The target was the lipocalin-like domain-containing protein from Allomuricauda.

Target sequence: MKKISWALALLIMVTFAACSSDDGPASQNRNMKYELTGNYSGEITVIYSDEGGNQQIAETSSLPWSKSVTIDGDVPVVVLGVGNSVTNPGNEGETTVLKIYSGKRVVEESSVTAISDGYMNFSITYEFD

Starting minibinder sequence: KKLSKKEKQALFIKVFSKFSNSAVEKLKNEVDGKIISEALFKFYFITQENFDDYAEEYEGNEEKIKEAFTEAFKKLVEEIKNQ

Computed backbone of the complex, before any changes:
């Protein structure tokens, strides 16, 4: 098995999200945005929670990248994760900054620095109350 | 006692995120990044496929599942290194 062929087979999940958002103080804002910034120069595999709490995969070779998703009320946690493909990594020392927004508020933020051979793997999670 | 599908998904996400971030930090000075990256990618799908069994065996305990992932992951890394 070639090292990258397995990853390419998994890019097929698409879902619809249609939900009213409410910024009110009585409930958490479930209009979420996942955002990547930084100077990482390789191809990034992005894993993120969709509206139903299922993980979706996106790929990007350019930063910034973002995705907005309205999260169903029964989903207790979301994830934003990054990894690089084996065939097109960036360089050691380059960074990717991960942010999760709830409405306009950043609720999670962290960064990852690529390691030997430009590889990286990192994730952050946000748990709703 | 029995976790719903969404509760299992949430538990998996939390446990795997903590496990994988820790594994990278522990191994980054001992194992090539290419091997770590390949191992984590494979391990994600192995553990996702088998997570019902992990959750049942450890009764949903995050720390015990994280420990089990750590031990199984060490084995996978060694297998990849020896290929």
């Amino acid at each position: 098995m070639k090292k990258i062929s397995w990853a390419l087979a998994l890019l097929i999940m698409v879902t619809f999200a249609a939900c009213s958002s409410d910024d009110g103080p009585a409930s958490q804002n479930r209009n979420m945005k996942y955002e990547l910034t930084g100077n990482y120069s390789g191809e990034i595999t992005v894993i993120y929670s969709d509206e139903g709490g299922n993980q979706q995969i996106a790929e990007t070779s350019s930063l910034p990248w973002s995705k907005s998703v309205t999260i169903d009320g029964d989903v207790p946690v979301v994830v934003l994760g990054v990894g690089n493909s084996v065939t097109n990594p960036g360089n050691e020392g380059e960074t990717t900054v991960l942010k999760i927004y709830s409405g306009k508020r950043v609720v999670e933020e962290s960064s990852v620095t690529a390691i030997s051979d430009g590889y990286m793997n990192f994730s952050i999670t946000y748990e709703f109350d | 006692k029995k976790l719903s599908k969404k509760e299992k998904q949430a538990l998996f996400i939390k446990v795997f995120s903590k496990f994988s971030n820790s594994a990278v930090e522990k191994l980054k000075n001992e194992v090539d990044g290419k091997i770590i990256s390949e191992a984590l990618f494979k391990f994600y799908f192995i553990t996702q496929e088998n997570f019902d069994d992990y959750a049942e065996e450890y009764e949903g305990n995050e720390e015990k599942i994280k420990e089990a992932f750590t031990e199984a992951f060490k084995k996978l890394v060694e297998e990849i290194k020896n290929q």

All structures and binding outcomes described here were predicted by computation, and none was measured in an assay.

## Design 1: L40->F

L40->F scored below the starting design. In binder helix 2, leucine had rested against target N121, whereas phenylalanine only grazed N121 and Y119. The binder moved and its K34 left target Y119, suggesting that the rigid ring fitted poorly.

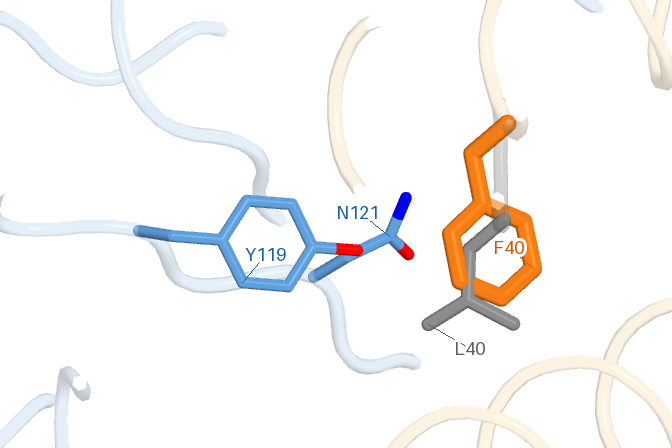
L40->F beside target Y119 and N121, with the old side chain gray, the new one orange and target residues blue. These views use one predicted model apiece and draw its polar contacts as dashes; the text goes by what most predictions agree on, which may be fewer bonds.

## Design 2: I13->M/F45->L

I13->M/F45->L ranked lower than the starting design. Methionine in helix 1 met the same target residues as isoleucine (Q55, V77 and V79), and neither side chain at position 45 in helix 2 held the target. The contacts did not explain the decline.

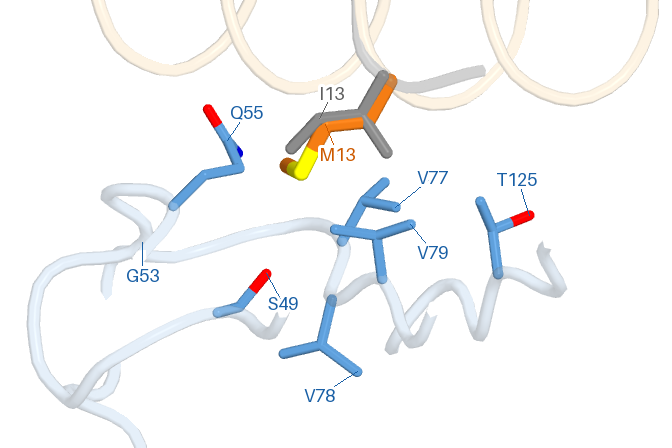
I13->M near target Q55, V77 and V79.

## Design 3: S17->L/N21->D

S17->L/N21->D was predicted to be very harmful. In helix 1, S17 had hydrogen-bonded to target S123, while N21 had bonded to its backbone and touched F122. No reliable placement of the edited binder emerged. Leucine and aspartate lack side-chain hydrogen-bond donors, which may have cost it this attachment to the target strand.

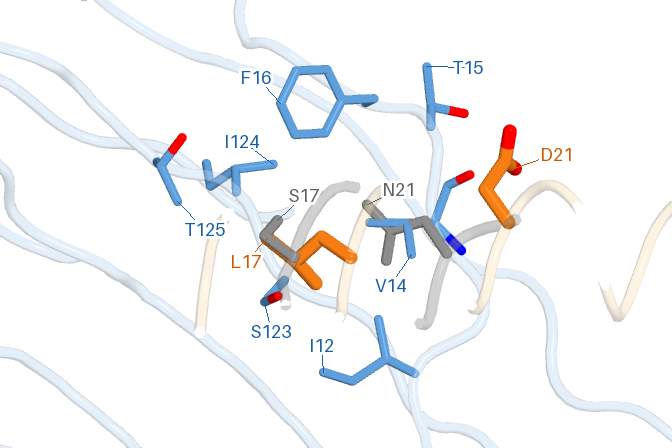
S17->L/N21->D with target I12, V14, F16 and S123.

## Design 4: A10->I/K42->A

With A10->I/K42->A, the binder was predicted to bind more weakly than the starting design. Isoleucine in helix 1 lay against target P76 and V77 as alanine had, so its bulk reached no new partner. Position 42 in helix 2 made no lasting target contact either way, leaving the cause unclear.

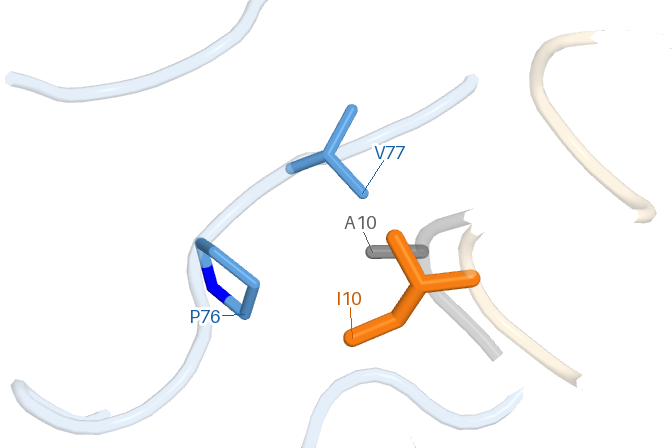
A10->I beside target P76 and V77.

## Design 5: I13->V/K34->F

I13->V/K34->F scored far below the starting design. The shorter valine kept target V79 but no longer reached Q55 or V77, while phenylalanine in helix 2 retained lysine's contact with target Y119. As the binder repositioned, its K6 and Q9 parted from target D74 and N54. Either edit could have been responsible.

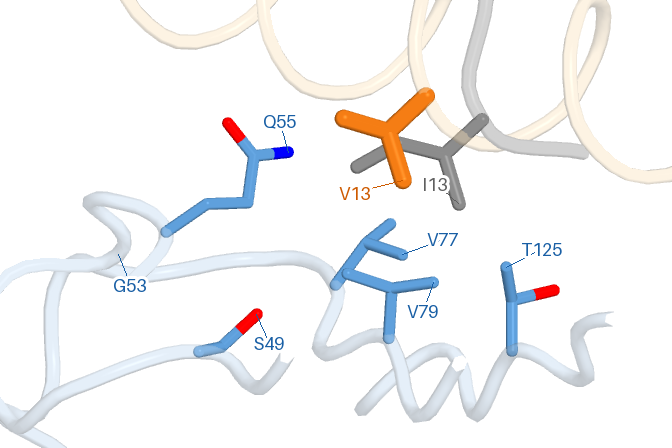
I13->V near target Q55, V77 and V79.

## Design 6: A10->W/K34->A

A10->W/K34->A ranked much lower than the starting design. Tryptophan added target V75 to the P76 and V77 contacts, but alanine gave up Y119 and only brushed D117. Binder K6 lost its salt bridge to target D74, and binder E62 approached the similarly charged target E127. The large ring may have displaced helix 1, although its effect was not isolated.

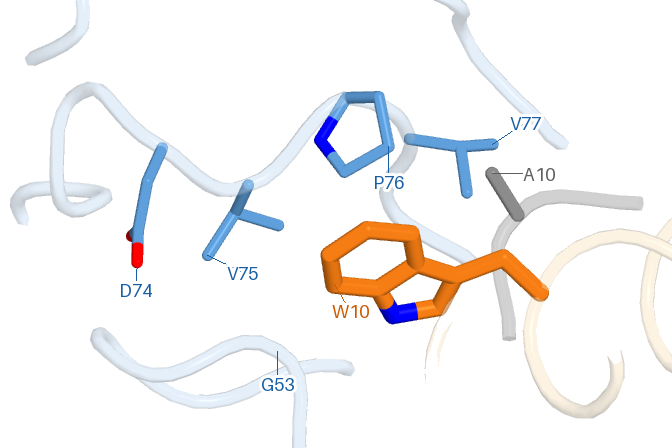
A10->W beside target V75, P76 and V77.

## Design 7: I13->Y

I13->Y was predicted to bind much more tightly than the starting design and became the current lead. Tyrosine kept the nonpolar contact with target V79 and hydrogen-bonded to the backbone of G53 and Q55, which isoleucine's side chain cannot do. The binder settled differently, bringing its Y44 against target I47 and its Q48 into a hydrogen bond with target Q55. These gains apparently outweighed losing the K6 salt bridge and placing binder D32 near the acidic target D117.

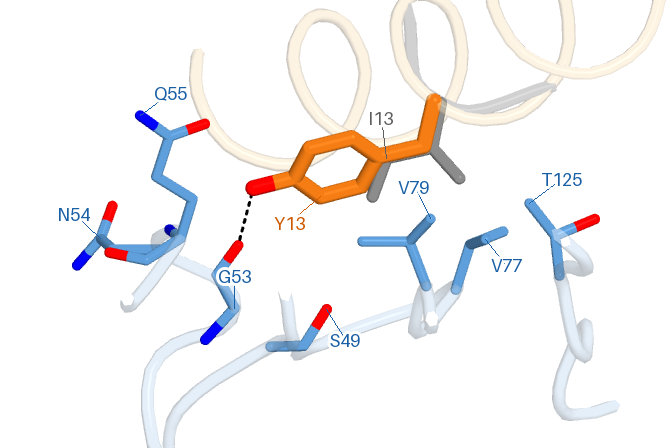
I13->Y near target G53, Q55 and V79, with the old binder overlaid on the new pose.

## Design 8: D32->P/S37->N

D32->P/S37->N scored level with the current lead and was not retained. Proline, in the loop before helix 2, removed the negative charge near target D117 and lightly touched it and S116. Asparagine in helix 2 leaned on target Y119 as serine had. Binder K34 gained contact with D117 as the binder moved, without net benefit.

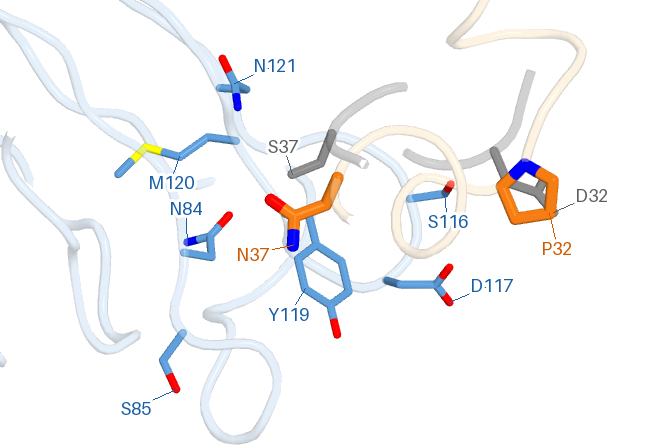
D32->P/S37->N near target S116, D117 and Y119.

## Design 9: Q9->N/L40->V

Q9->N/L40->V ranked higher than the current lead and replaced it. The shorter amide in helix 1 kept its hydrogen bond to target N54 and added another to the G53 backbone, while valine preserved the contact with N121. In the adjusted pose, binder K6 regained its salt bridge to target D74 and binder I36 reached target I115. Shorter side chains may have let the helices seat better, but their contributions could not be separated.

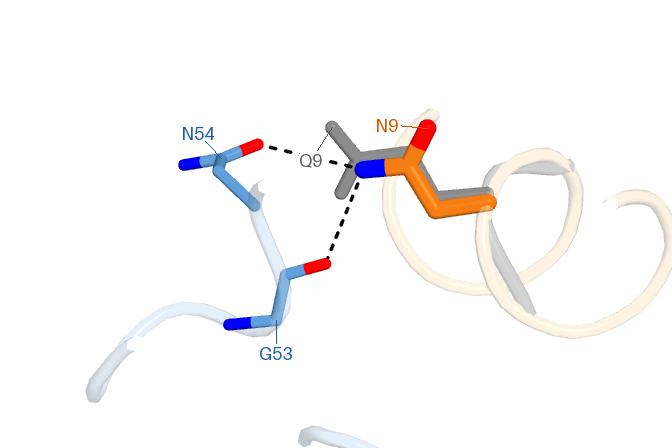
Q9->N beside target G53 and N54, with the old binder overlaid on the new pose.

## Design 10: Y13->I/D32->P

Y13->I/D32->P was predicted to be helpful and became the current lead, carrying N9 and V40 forward. The restored isoleucine exchanged tyrosine's backbone hydrogen bonds for packing across target Q55, V77, V78 and V79. Proline again removed the like-charge pairing with target D117, and binder N9 switched from target N54 to Q55. Neither edit was tested alone here, but tyrosine's earlier advantage may have depended on the surrounding sequence.

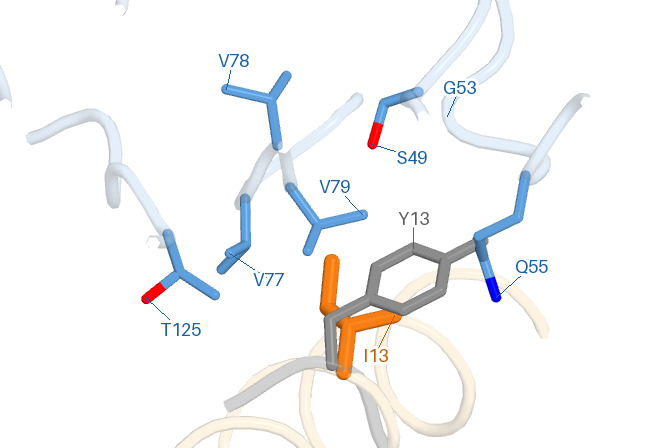
Y13->I near target Q55, V77, V78 and V79.

## Design 11: K6->S/N9->F

K6->S/N9->F scored far below the current lead. Early in helix 1, serine could not replace lysine's salt bridge to target D74. Phenylalanine rested on target N54 but could not reproduce asparagine's hydrogen bonds to G53 and Q55. Together, these losses probably loosened this end of the helix.

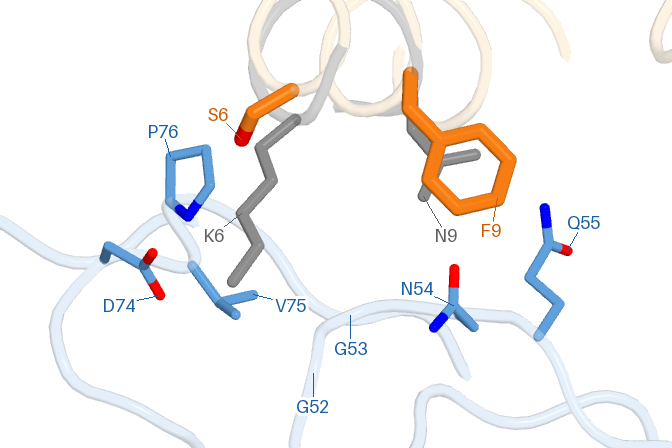
K6->S/N9->F near target G53, N54, Q55 and D74.

## Design 12: Y44->T

Y44->T was predicted to be very harmful. In the current lead, this helix 2 tyrosine lay against target I47 and hydrogen-bonded to Q55. Threonine, though also bearing a hydroxyl, was apparently too short for either role. The binder shifted, and its K34, S37 and V40 lost contacts with target Y119, N84 and N121, respectively.

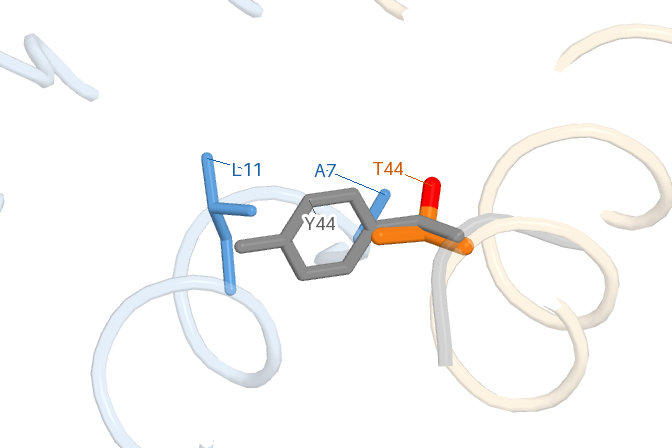
Y44->T with target A7 and L11, the old binder overlaid on the new pose.

## Design 13: N21->E/K34->Q

With N21->E/K34->Q, the binder was predicted to bind much more weakly than the current lead. Glutamate left target F122 and S123 for L10, and glutamine left Y119 for the V86 backbone. Binder S17, K28 and G33 also lost contacts as the binder moved. As in design 3, an acid at position 21 could not act as asparagine's donor, though the accompanying edit obscured its share of the decline.

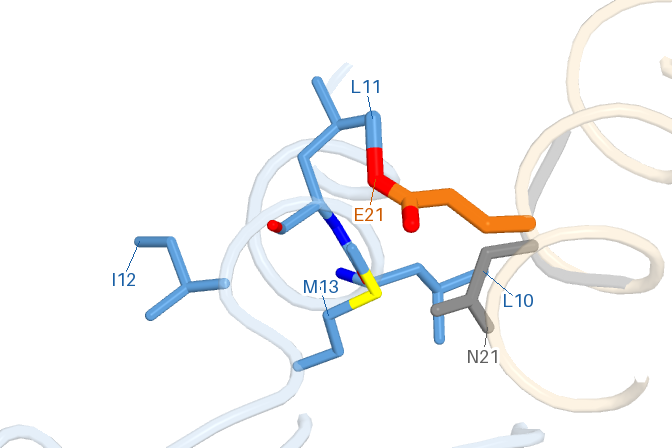
N21->E near target L10, L11, I12 and M13, with the old binder overlaid on the new pose.

## Design 14: V31->F/K34->I

V31->F/K34->I ranked far lower than the current lead. The loop valine had only skimmed target S116, and phenylalanine found no stable partner. Isoleucine met target V86 instead of Y119, while binder S37, V40 and F41 lost contacts with target N84, N121 and S85. The added hydrophobic groups seemed to unseat helix 2.

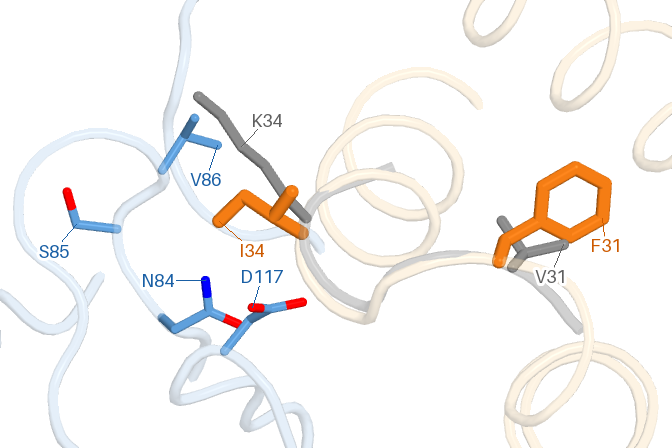
V31->F/K34->I near target N84, S85, V86 and D117, with the old binder overlaid on the new pose.

## Design 15: V40->L/N82->K

V40->L/N82->K was predicted to be harmless but offered no gain, so the current lead stood. Leucine met target N121 as valine had, and position 82 in helix 3 stayed out of the interface. Either aliphatic side chain appeared adequate at position 40.

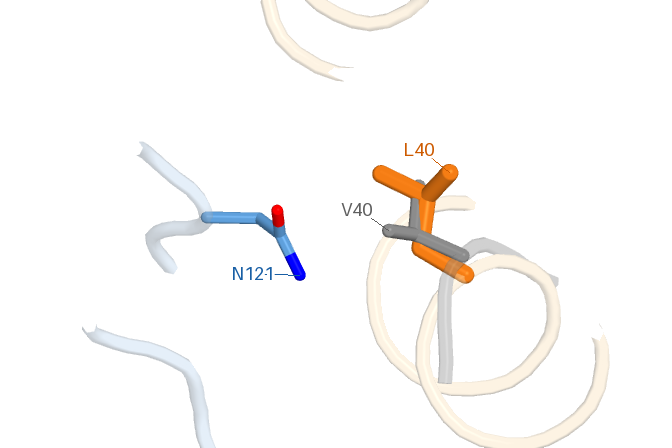
V40->L beside target N121.

## Design 16: F41->S

F41->S scored about the same as the current lead and was not kept. Serine gave up the helix 2 ring's contact with target S85, and binder S37 lost its hydrogen bond to the target N84 backbone. Contacts with this target loop therefore seemed to contribute little.

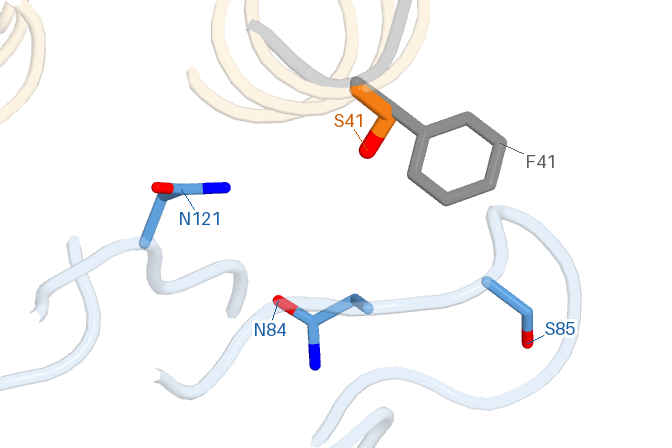
F41->S near target N84, S85 and N121.

## Design 17: V40->Y

V40->Y ranked lower than the current lead. Tyrosine still touched target N121, but binder G33 exchanged its backbone hydrogen bond from target S116 to D117, and binder N9 lost target Q55. Together with design 1, this suggested that an aromatic ring here disturbed the fit.

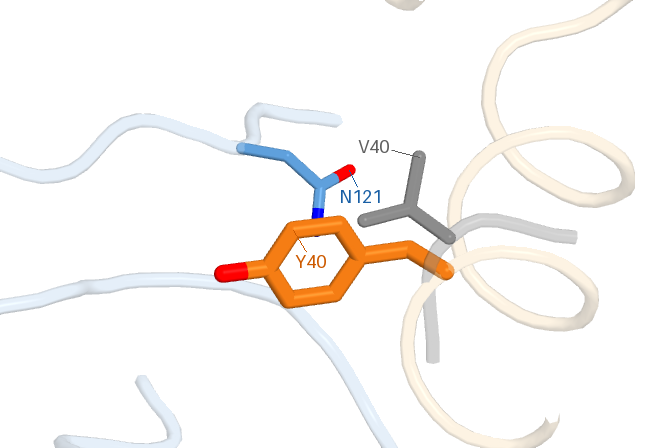
V40->Y beside target N121.

## Design 18: K34->V

K34->V alone was predicted to be very harmful. Valine lost target Y119 and only grazed D117, while binder F41 left target S85. Lysine's long chain can lie along an aromatic ring, and its charge may suit the nearby acidic D117. Missing this combination could also explain why no other replacement at position 34 had fared well.

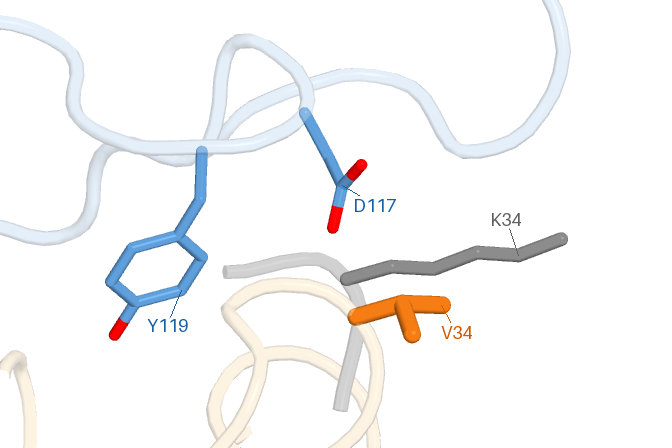
K34->V near target D117 and Y119.

## Design 19: K6->E

K6->E scored far below the current lead. Lysine had formed a salt bridge with target D74, whereas glutamate made no persistent contact, probably because this acidic loop repelled it. Binder N9, S37 and F41 also lost contacts with target Q55, N84 and S85.

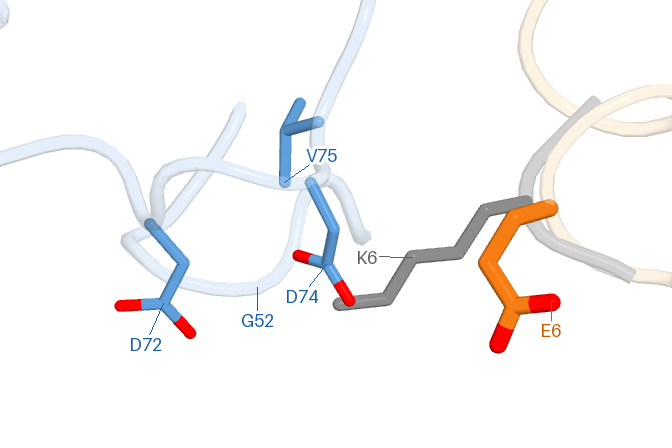
K6->E near target G52, D72, D74 and V75.

## What the predictions favored

Design 10 was the best overall and ranked far higher than the starting design. With position 13 returned to isoleucine, its net edits were Q9->N/D32->P/L40->V.

Final sequence: KKLSKKEKNALFIKVFSKFSNSAVEKLKNEVPGKIISEAVFKFYFITQENFDDYAEEYEGNEEKIKEAFTEAFKKLVEEIKNQ

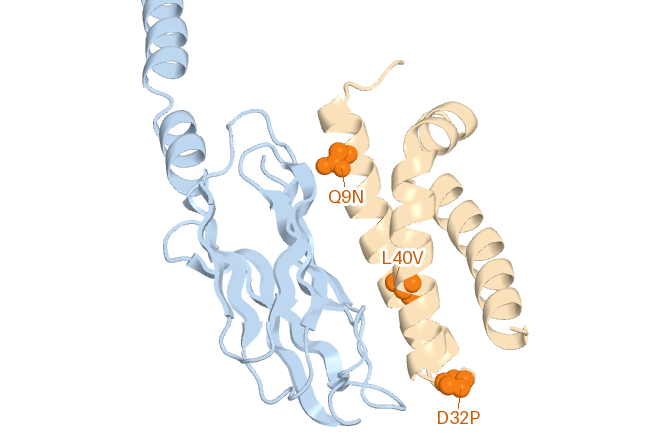
The final complex, with the target pale blue, the binder pale orange and side chains that differ from the start as orange spheres.

On binder helix 1, the predictions favored a positive K6 facing target D74, a short amide at position 9 near target G53 and Q55, and a small A10 against target P76 and V77. Position 13 suited isoleucine or, depending on context, tyrosine over target V79. Binder S17 and N21 supplied hydrogen bonds to target S123, although these positions were only edited in pairs. The unedited K14 and K28 met target E127 and I115.

On helix 2, the predictions favored K34 along target Y119, valine or leucine at position 40 against target N121, and Y44 reaching target I47 and Q55. An uncharged residue at loop position 32 avoided a like-charge pairing with target D117, though its benefit was never isolated, and binder F41 appeared dispensable. The clearest changes to avoid were an acid at position 6, an aromatic ring at 40, and short side chains at 34 or 44, with weaker evidence against bulk at 10 and acids at 21.